The starting design is a nanobody (VHH) set against a mostly helical surface of DNA gyrase subunit A from Tsukamurella. The target sequence may cover just one domain of that protein.

Target: MTGRDPWITLEQQRARRDILVAIAEAMDHHRDVLEIMFAADDIDGAVAELQARYGWTAHQAAAVTDLQWRRLPRVERERITTALGDLTAEIARVEAEQHNLREL

Starting design: QVQLQESGGGLVQAGGSLRLSCKASGIDFDYVFLTWYRQAPGKERELVALIFSERVPKTVDSVKGRFTISRDNVQNTVYLEMNNLKPEDTAVYYCNAWSLLSGRDYWGQGTQVTVSS

Computed backbone of the complex, before any changes:
């Protein structure tokens, strides 16, 4: 757990989480994702199909198309899922803090 | 050891342009979420632009159409191209890198941008 930098905005943290969520989901559906990639004529077509299939934003789909093969072995996948878990917990803490400040 | 070095700041007249650079070393640049922040005197540091995938940059509404973030993964560098600068853009600009692999944030020391009328 890194020390909380008060300057990192919740918007930025949510953008980070969105990327990790899409990468983790892609790893869970790797066969379908690969089939989409191989069936596409170009990268724009792959991104569009990933968005349609998974409901991802363009931001998320682009990150999935950038996923490196070397991140797929179990230990590498676990680094991504650990990062997602940690960030999700941090976002929850920040959201609780902001709610409490507004109630004061 | 991870290091971020910003450059390209300076004094410019309103309506002018600057290109900020932030060069990273000691980090797996392919798996970092990159952000530019700025802090004007007496104000909180605020988000300006962010990028993860080079094809999908994002800027905040107040600078949309004037600022462009981009990244060069060969040079391990993130850029902020600033056009049509206004006095309210005067601030210290900070580069942030968040590593997906370590979960850590890294910051540069900042570069001053001053826009005179």
């Amino acid at each position: 757990m890194t020390g909380r930098d008060p300057w990192i905005t919740l918007e930025q943290q949510r953008a980070r989480r969105d990327i990790l969520v899409a990468i983790a989901e892609a790893m869970d559906h790797h066969r379908d994702v690969l089939e989409i990639m191989f069936a596409a004529d170009d990268i724009d077509g792959a991104v569009a199909e990933l968005q349609a299939r998974y409901g991802w934003t363009a931001h998320q789909a682009a990150a999935v198309t950038d996923l490196q093969w070397r991140r797929l072995p179990r230990v590498e996948r676990e680094r991504i899922t650990t990062a997602l878990g940690d960030l999700t917990a941090e976002i929850a803490r920040v959201e609780a803090e902001q709610h409490n400040l507004r109630e004061l | 050891q991870v290091q971020l070095q910003e450059s390209g700041g300076g004094l410019v007249q309103a309506g002018g342009s600057l290109r900020l650079s932030c060069k990273a070393s000691g980090i797996d640049f392919d798996y970092v979420f990159l952000t530019w922040y700025r802090q004007a005197p007496g104000k909180e540091r605020e988000l300006v632009a962010l990028i993860f995938s080079e094809r999908v940059p994002k800027t905040v509404d107040s600078v949309k159409g004037r600022f462009t973030i981009s990244r060069d993964n060969v040079q391990n560098t993130v850029y902020l191209e600033m056009n049509n600068l206004k006095p309210e853009d005067t601030a210290v600009y900070y580069c942030n890198a968040w590593s997906l692999l370590s979960g850590r944030d890294y910051w540069g020391q900042g570069t001053q941008v001053t826009v005179s009328s």

Nothing here is measured in a lab: both the structures and the effect of each change are computed. Residues are numbered sequentially along each chain, without an antibody scheme.

The binder's CDR1 reaches target Q68, R70 and R71, and lays F33 against target A15, R16 and I19. CDR2 follows the target helix from A58 to D66. In CDR3, N96, W98 and D105 gather around target R16, while framework residues Y37, R45 and W107 meet target W7. Each trial starts from the best design so far, called the template, and is compared with it.

## Trial 1: D30T

Binder D30, in CDR1, hydrogen bonds to target Q68. With threonine there, predicted binding is about the same, and the template stays. T30 keeps the bond, which suggests that it needs no charge, although binder D28 loses its salt bridge to target R70.

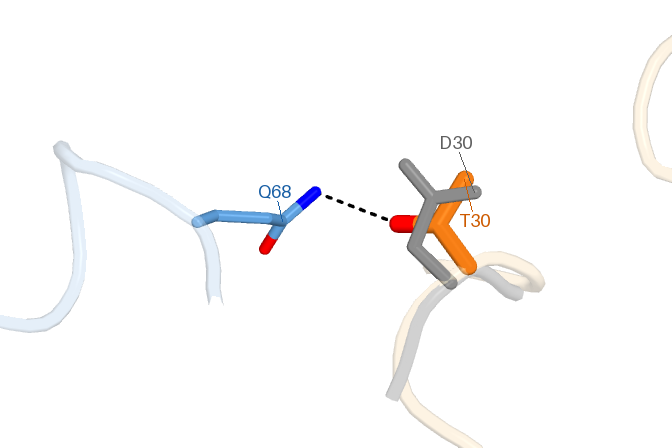
D30T beside target Q68, with the old side chain gray, the new one orange and the target's residues blue. Each close-up shows one of several predicted models, with close polar atoms joined by dashes; the text follows the consensus of the predictions, so the two can differ.

## Trial 2: R55L and L100F

In CDR2, R55 hydrogen bonds to target T65 and forms a salt bridge with D66. In CDR3, L100 rests on target L20. Changing both gives a comparable predicted binder, and neither change is kept. L55 trades the polar links for nonpolar contact with target I43 and A62, while F100 stays on L20. Gains and losses may cancel.

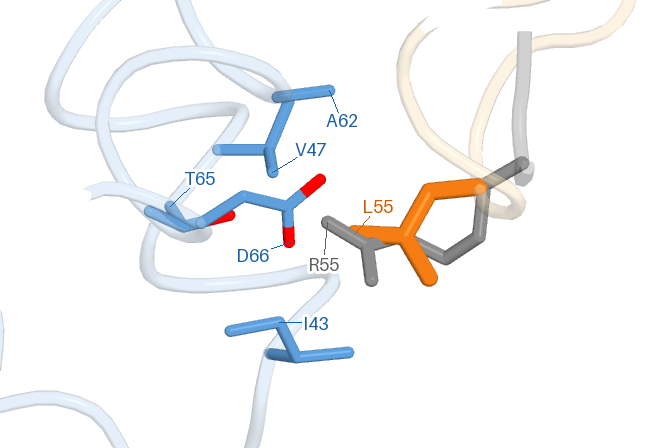
R55L with target I43, V47, A62, T65 and D66.

## Trial 3: F33L

The ring of binder F33 lies against target A15, R16 and I19. Leucine makes neither a better nor a poorer predicted binder, so F33 stays. L33 loses A15 but holds R16 and I19, apparently enough to stand in for the ring.

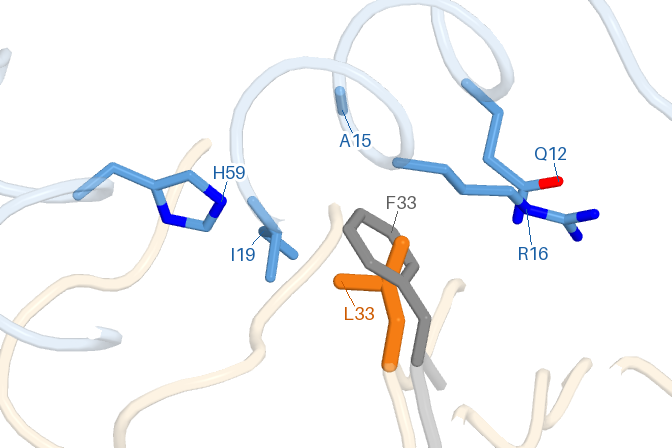
F33L with target Q12, A15, R16, I19 and H59.

## Trial 4: D28T

D28, in CDR1, forms salt bridges with target R70 and R71. Threonine leaves predicted binding essentially level and is not adopted. T28 has no lasting target contact, but binder D30 now pairs with R71, so the neighbouring acid may cover the loss.

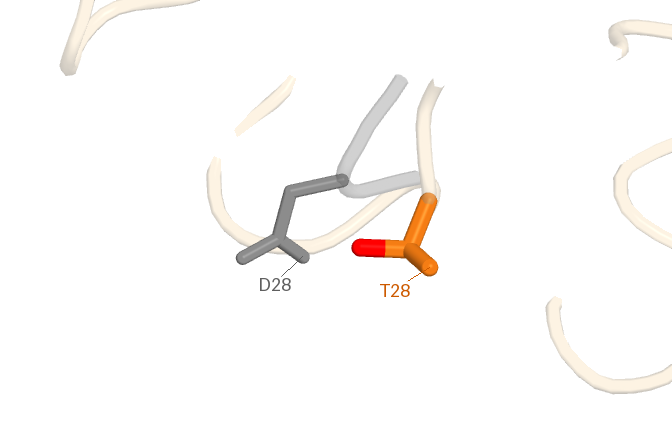
D28T, with the old binder laid onto the new pose and no target residue near enough to draw.

## Trial 5: D28S and S53T

Binder D28 pairs with target R70 and R71, while S53 in CDR2 touches target A62 and hydrogen bonds to D66 and the backbone of A63. The double change is about as good a predicted binder as the template, which stays. S28 makes no steady contact, and T53 sits against A62 and A63 without the hydrogen bonds. New contacts from binder Y31 to target L67 and the Q68 backbone may compensate.

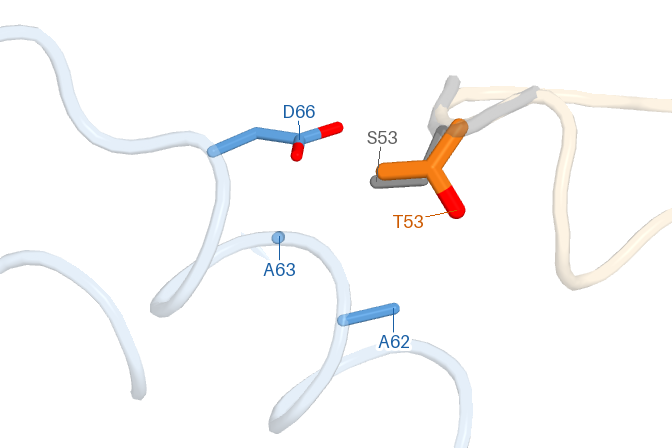
S53T with target A62, A63 and D66.

## Trial 6: F33W

Binder F33, on target A15, R16 and I19, becomes tryptophan. The result is a better predicted binder and becomes the template. W33 lies on A15 and I19, and binder T35 loses its hydrogen bond to target Q12. The contacts alone do not explain the gain, though a broader ring may cover this nonpolar patch more fully.

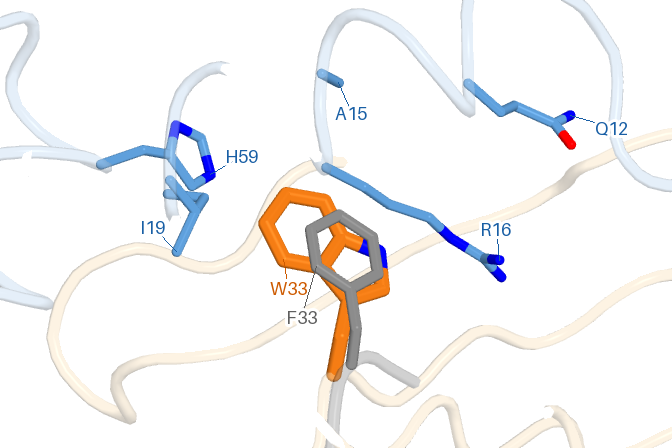
F33W with target Q12, A15, R16, I19 and H59.

## Trial 7: W98D

W98, in CDR3, lies against target R16, L20 and L87. Aspartate here makes a far poorer predicted binder and is discarded. D98 forms salt bridges with target R4 and R16 but leaves both leucines, and binder N96 loses its hydrogen bond to R16. Charge pairing seems unable to replace the large ring's surface.

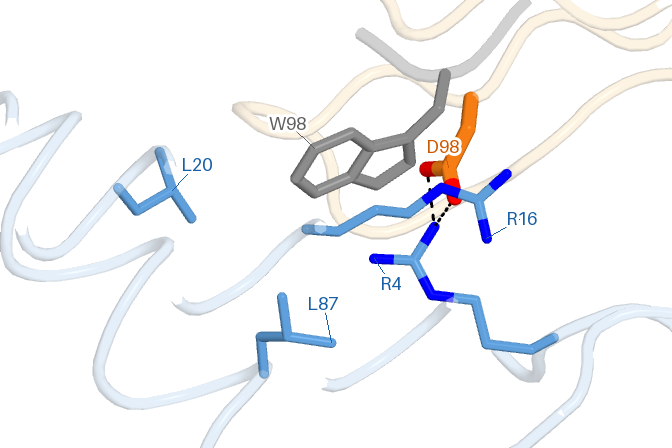
W98D with target R4, R16, L20 and L87.

## Trial 8: W98Q and L101N

Both changes put amides into CDR3, where W98 contacts target R16, L20 and L87, and L101 only grazes target R71, R79 and I80. The predicted binder is far poorer, and the template stays. Q98 hydrogen bonds to R16 but loses the leucines, while N101 remains at the margin of contact. Lost packing at 98 is a plausible cause, but this trial cannot separate the changes.

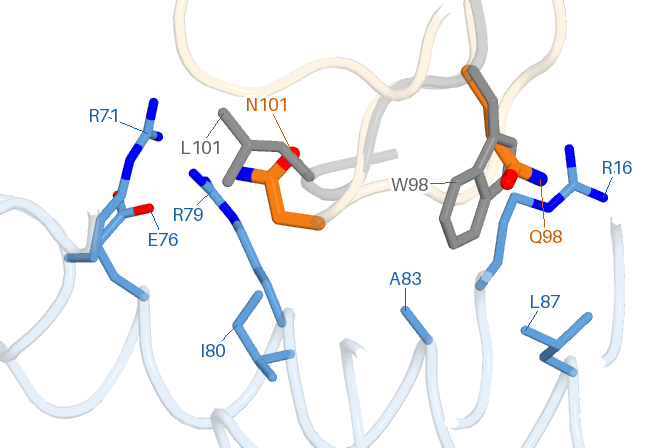
W98Q and L101N with target R16, R71, E76, R79, I80, A83 and L87.

## Trial 9: K58T and L101F

In the template, K58 of CDR2 leans on target H59, and L101 of CDR3 brushes target R71, R79 and I80. Together the changes give a better predicted binder, and both are carried forward. T58 hydrogen bonds to H59, and F101 settles against the residues that leucine only skimmed. Binder Y31 also gains hydrogen bonds to the target backbone at D66 and Q68. A flat ring may suit the long arginine side chains and I80, though either change could supply the gain.

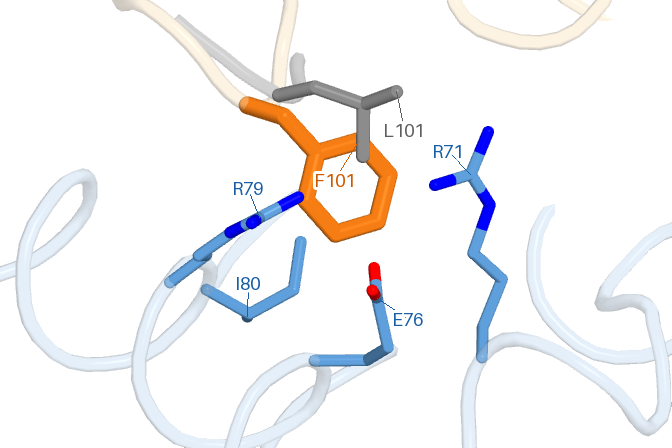
L101F with target R71, E76, R79 and I80.

## Trial 10: D105N

D105, in CDR3, touches target I8 and forms a salt bridge with R16, but sits near the like charge of target D5. Asparagine gives an equivalent predicted binder and is not kept. N105 hydrogen bonds to R16, and relief from the repulsion may offset the lost salt bridge.

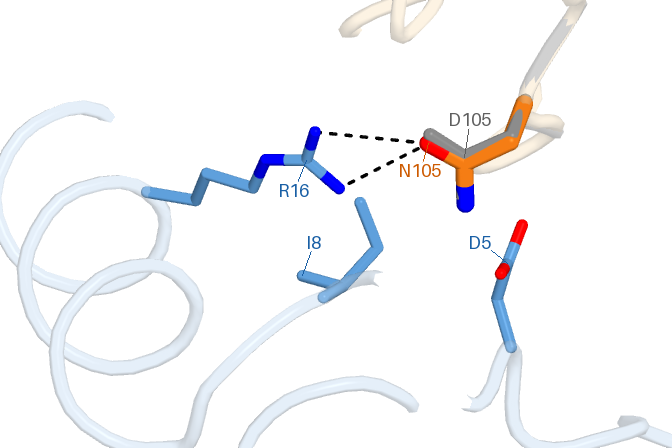
D105N with target D5, I8 and R16.

## Trial 11: W98L and F101L

Leucine replaces two binder rings: W98, on target R16, L20 and L87, and F101, on target R71, R79 and I80. This is a poorer predicted binder, so both rings stay. L98 keeps only R16, L101 loses R71, and the salt bridge from binder D105 to R16 disappears. Reduced coverage at either position could be responsible.

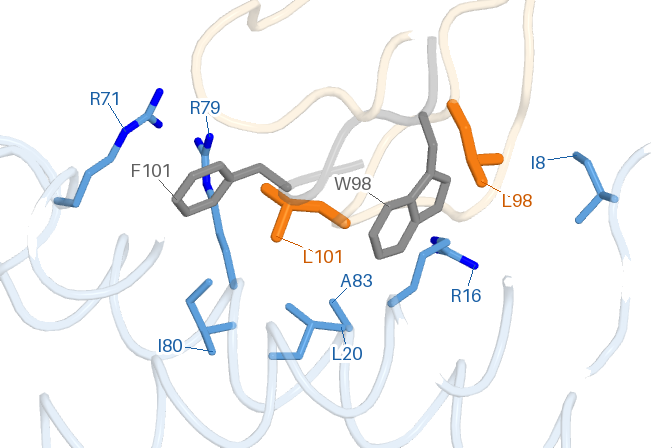
W98L and F101L with target I8, R16, L20, R71, R79, I80 and A83.

## Trial 12: W98Q

Binder W98, against target R16, L20 and L87, now becomes glutamine with no accompanying change. A far poorer predicted binder results, and it is set aside. Q98 touches R16 and hydrogen bonds to target Q12, and the binder backbone at 99 and 100 bonds to R16. These additions apparently cannot repay the loss of the leucine contacts and of binder D105's salt bridge. W98Q alone could therefore account for trial 8.

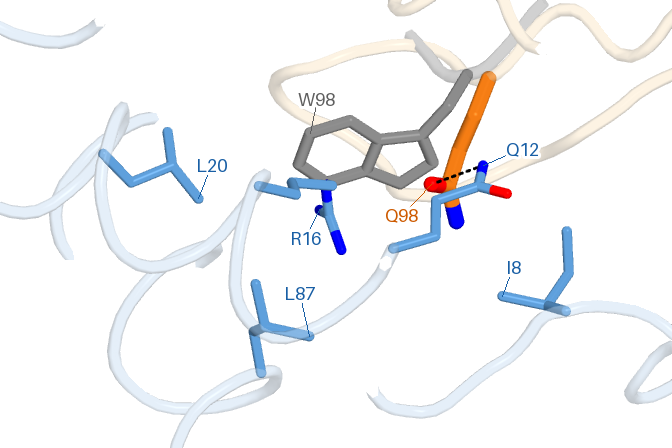
W98Q with target I8, Q12, R16, L20 and L87.

## Trial 13: N96Y

N96, in CDR3, hydrogen bonds to target R16. With tyrosine the design is a poorer predicted binder, and N96 stays. Y96 still bonds to R16 and adds packing against it and target I8, but binder D105 loses its salt bridge to R16. The bulky ring may disturb the arrangement around that arginine.

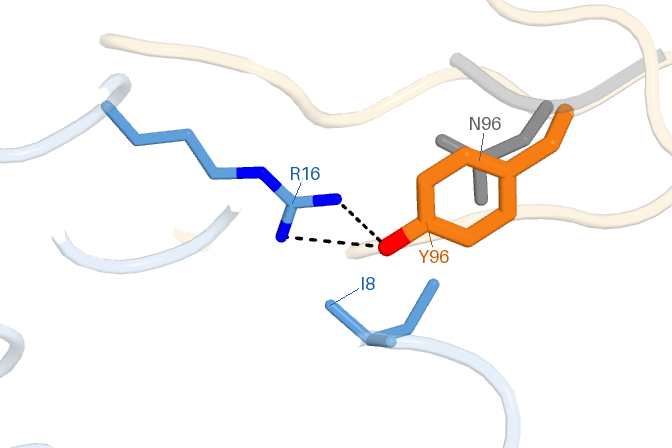
N96Y with target I8 and R16.

## Trial 14: S99D and L100V

In CDR3, S99 has no consistent target contact, and L100 rests on target L20. The pair of changes yields a better predicted binder, which becomes the template. D99 also finds no steady partner, and V100 only skims target L20, I23, I80 and A83. CDR1 contacts rearrange: Y31 gains target I23 and bonds to the backbone of A63 instead of D66 and Q68, while binder D28 replaces D30 in bonding to Q68. The benefit may be indirect, through how the loops settle.

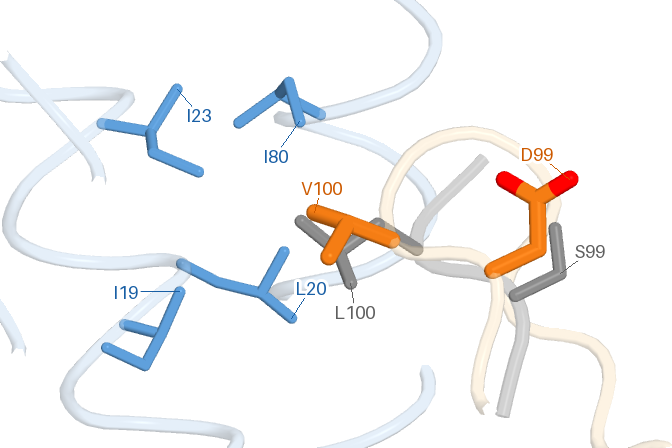
S99D and L100V with target I19, L20, I23 and I80.

## Trial 15: V100L

Binder V100, in light contact with target L20, I23, I80 and A83, returns to leucine while D99 remains. The reversal is a poorer predicted binder, so V100 stays. L100 regains its seat on L20, but binder Y31 loses packing against target A63, and binder F101 loses target M27. This isolates a benefit from valine, perhaps because a shorter side chain lets its neighbours fit more closely.

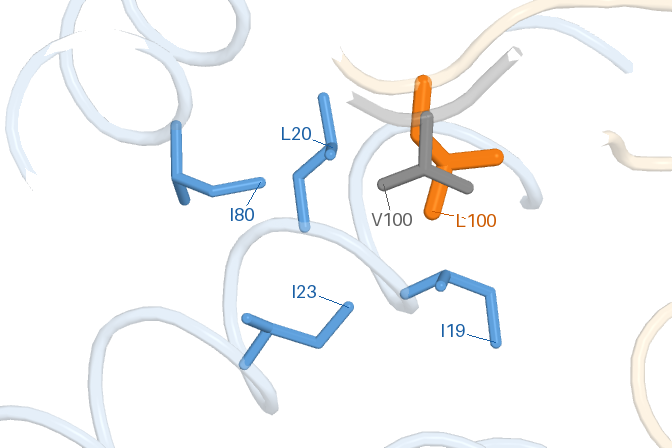
V100L with target I19, L20, I23 and I80.

## Trial 16: W98F and F101Y

Binder W98 now lies on target R16 and L20, and binder F101 on target M27, L67, R71, E76 and I80. Exchanging both for other aromatics makes a far poorer predicted binder, and neither change is kept. F98 reaches only R16. Y101 hydrogen bonds to R71 and keeps I80, but loses M27, L67 and E76. The smaller ring at 98, the added hydroxyl at 101, or both may be at fault.

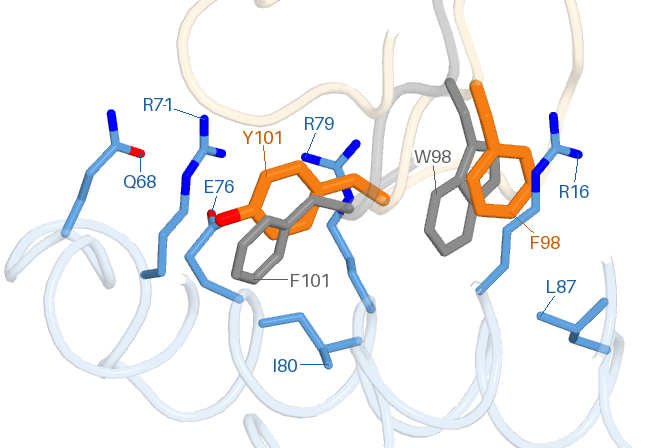
W98F and F101Y with target R16, Q68, R71, E76, R79, I80 and L87.

## Trial 17: V100A and D105T

Binder V100 grazes target L20, I23, I80 and A83, while binder D105 touches target I8 and pairs with R16. As a predicted binder the variant is on a par with the template, which stays. A100 makes the same glancing contacts, and T105 hydrogen bonds to R16. This fits a preference for small residues at 100 and, as in trial 10, tolerance of a neutral polar group at 105.

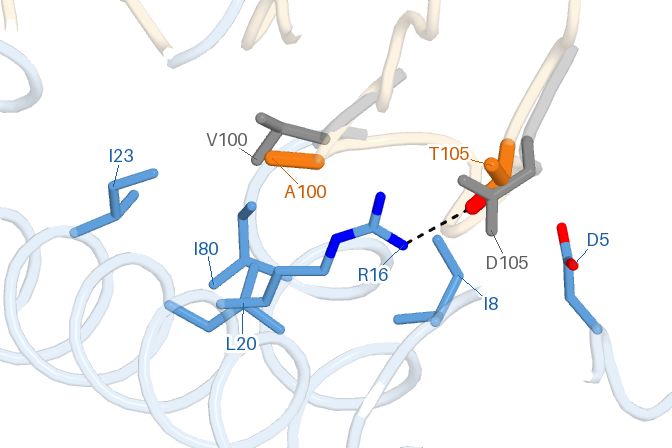
V100A and D105T with target D5, I8, R16, L20, I23 and I80.

## Trial 18: W98L

Binder W98, on target R16 and L20, becomes leucine, this time with F101 in place. The design is a far poorer predicted binder and is dropped. The pose shifts, leaving L98 against target Q12. Binder D28 loses its links to target Q68 and R71, and binder F101 leaves target M27. Tryptophan may thus help position the whole binder.

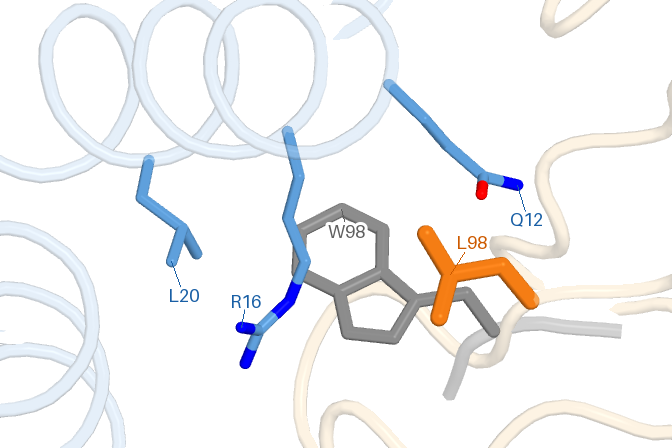
W98L with target Q12, R16 and L20.

## Trial 19: L50S

L50, in CDR2, makes only faint contact with target H59. Serine leaves predicted binding about where it was, and the template stays. S50 has no steady target contact, while binder W33 picks up target R16. Position 50 seems to contribute little directly.

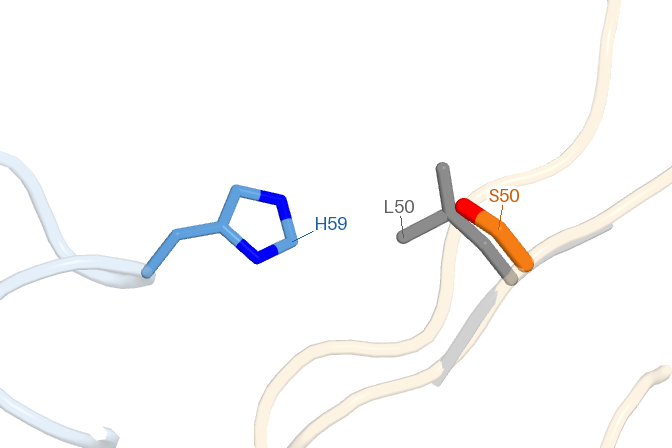
L50S with target H59.

## The final design

The best design is the template from trial 14, carrying F33W, K58T, S99D, L100V and L101F. It is a far better predicted binder than the start, and its interface is modelled with confidence.

Final design: QVQLQESGGGLVQAGGSLRLSCKASGIDFDYVWLTWYRQAPGKERELVALIFSERVPTTVDSVKGRFTISRDNVQNTVYLEMNNLKPEDTAVYYCNAWDVFSGRDYWGQGTQVTVSS

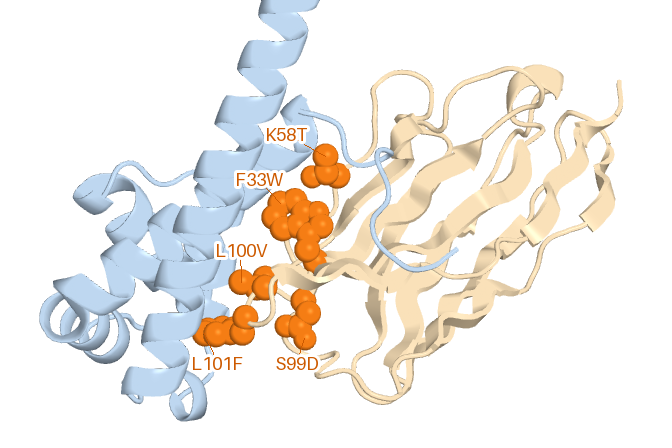
The whole final complex, with the target pale blue, the binder pale orange and the side chains that differ from the start as orange spheres.

## What this target wants

The predictions favor large rings at three binder positions. The clearest is W98, against target R16 and L20: every design that replaces it, whether with an acid, an amide, leucine or phenylalanine, is a poorer predicted binder, usually by far. At 33, tryptophan is favored over target A15 and I19. At 101, phenylalanine spans target M27, L67, R71, E76 and I80, although its benefit is never separated from that of binder T58, which hydrogen bonds to target H59.

Between the CDR3 rings, the predictions favor a small side chain at 100, with valine ahead of leucine. The contribution of binder D99 is unresolved. Around target R16 they favor compact polar partners: asparagine over tyrosine at 96, and an acid or a neutral hydrogen-bonding group at 105. Binder Y31, on target I23, A63 and D66 to Q68, and binder W107, near target W7 and I8, also make broad contact but are untested.

The salt bridges from binder positions 28 and 55 appear dispensable in the designs tried. What the predictions disfavor is adding bulk at 96, restoring leucine at 100 and, above all, giving up the tryptophan at 98, even in return for new hydrogen bonds or salt bridges.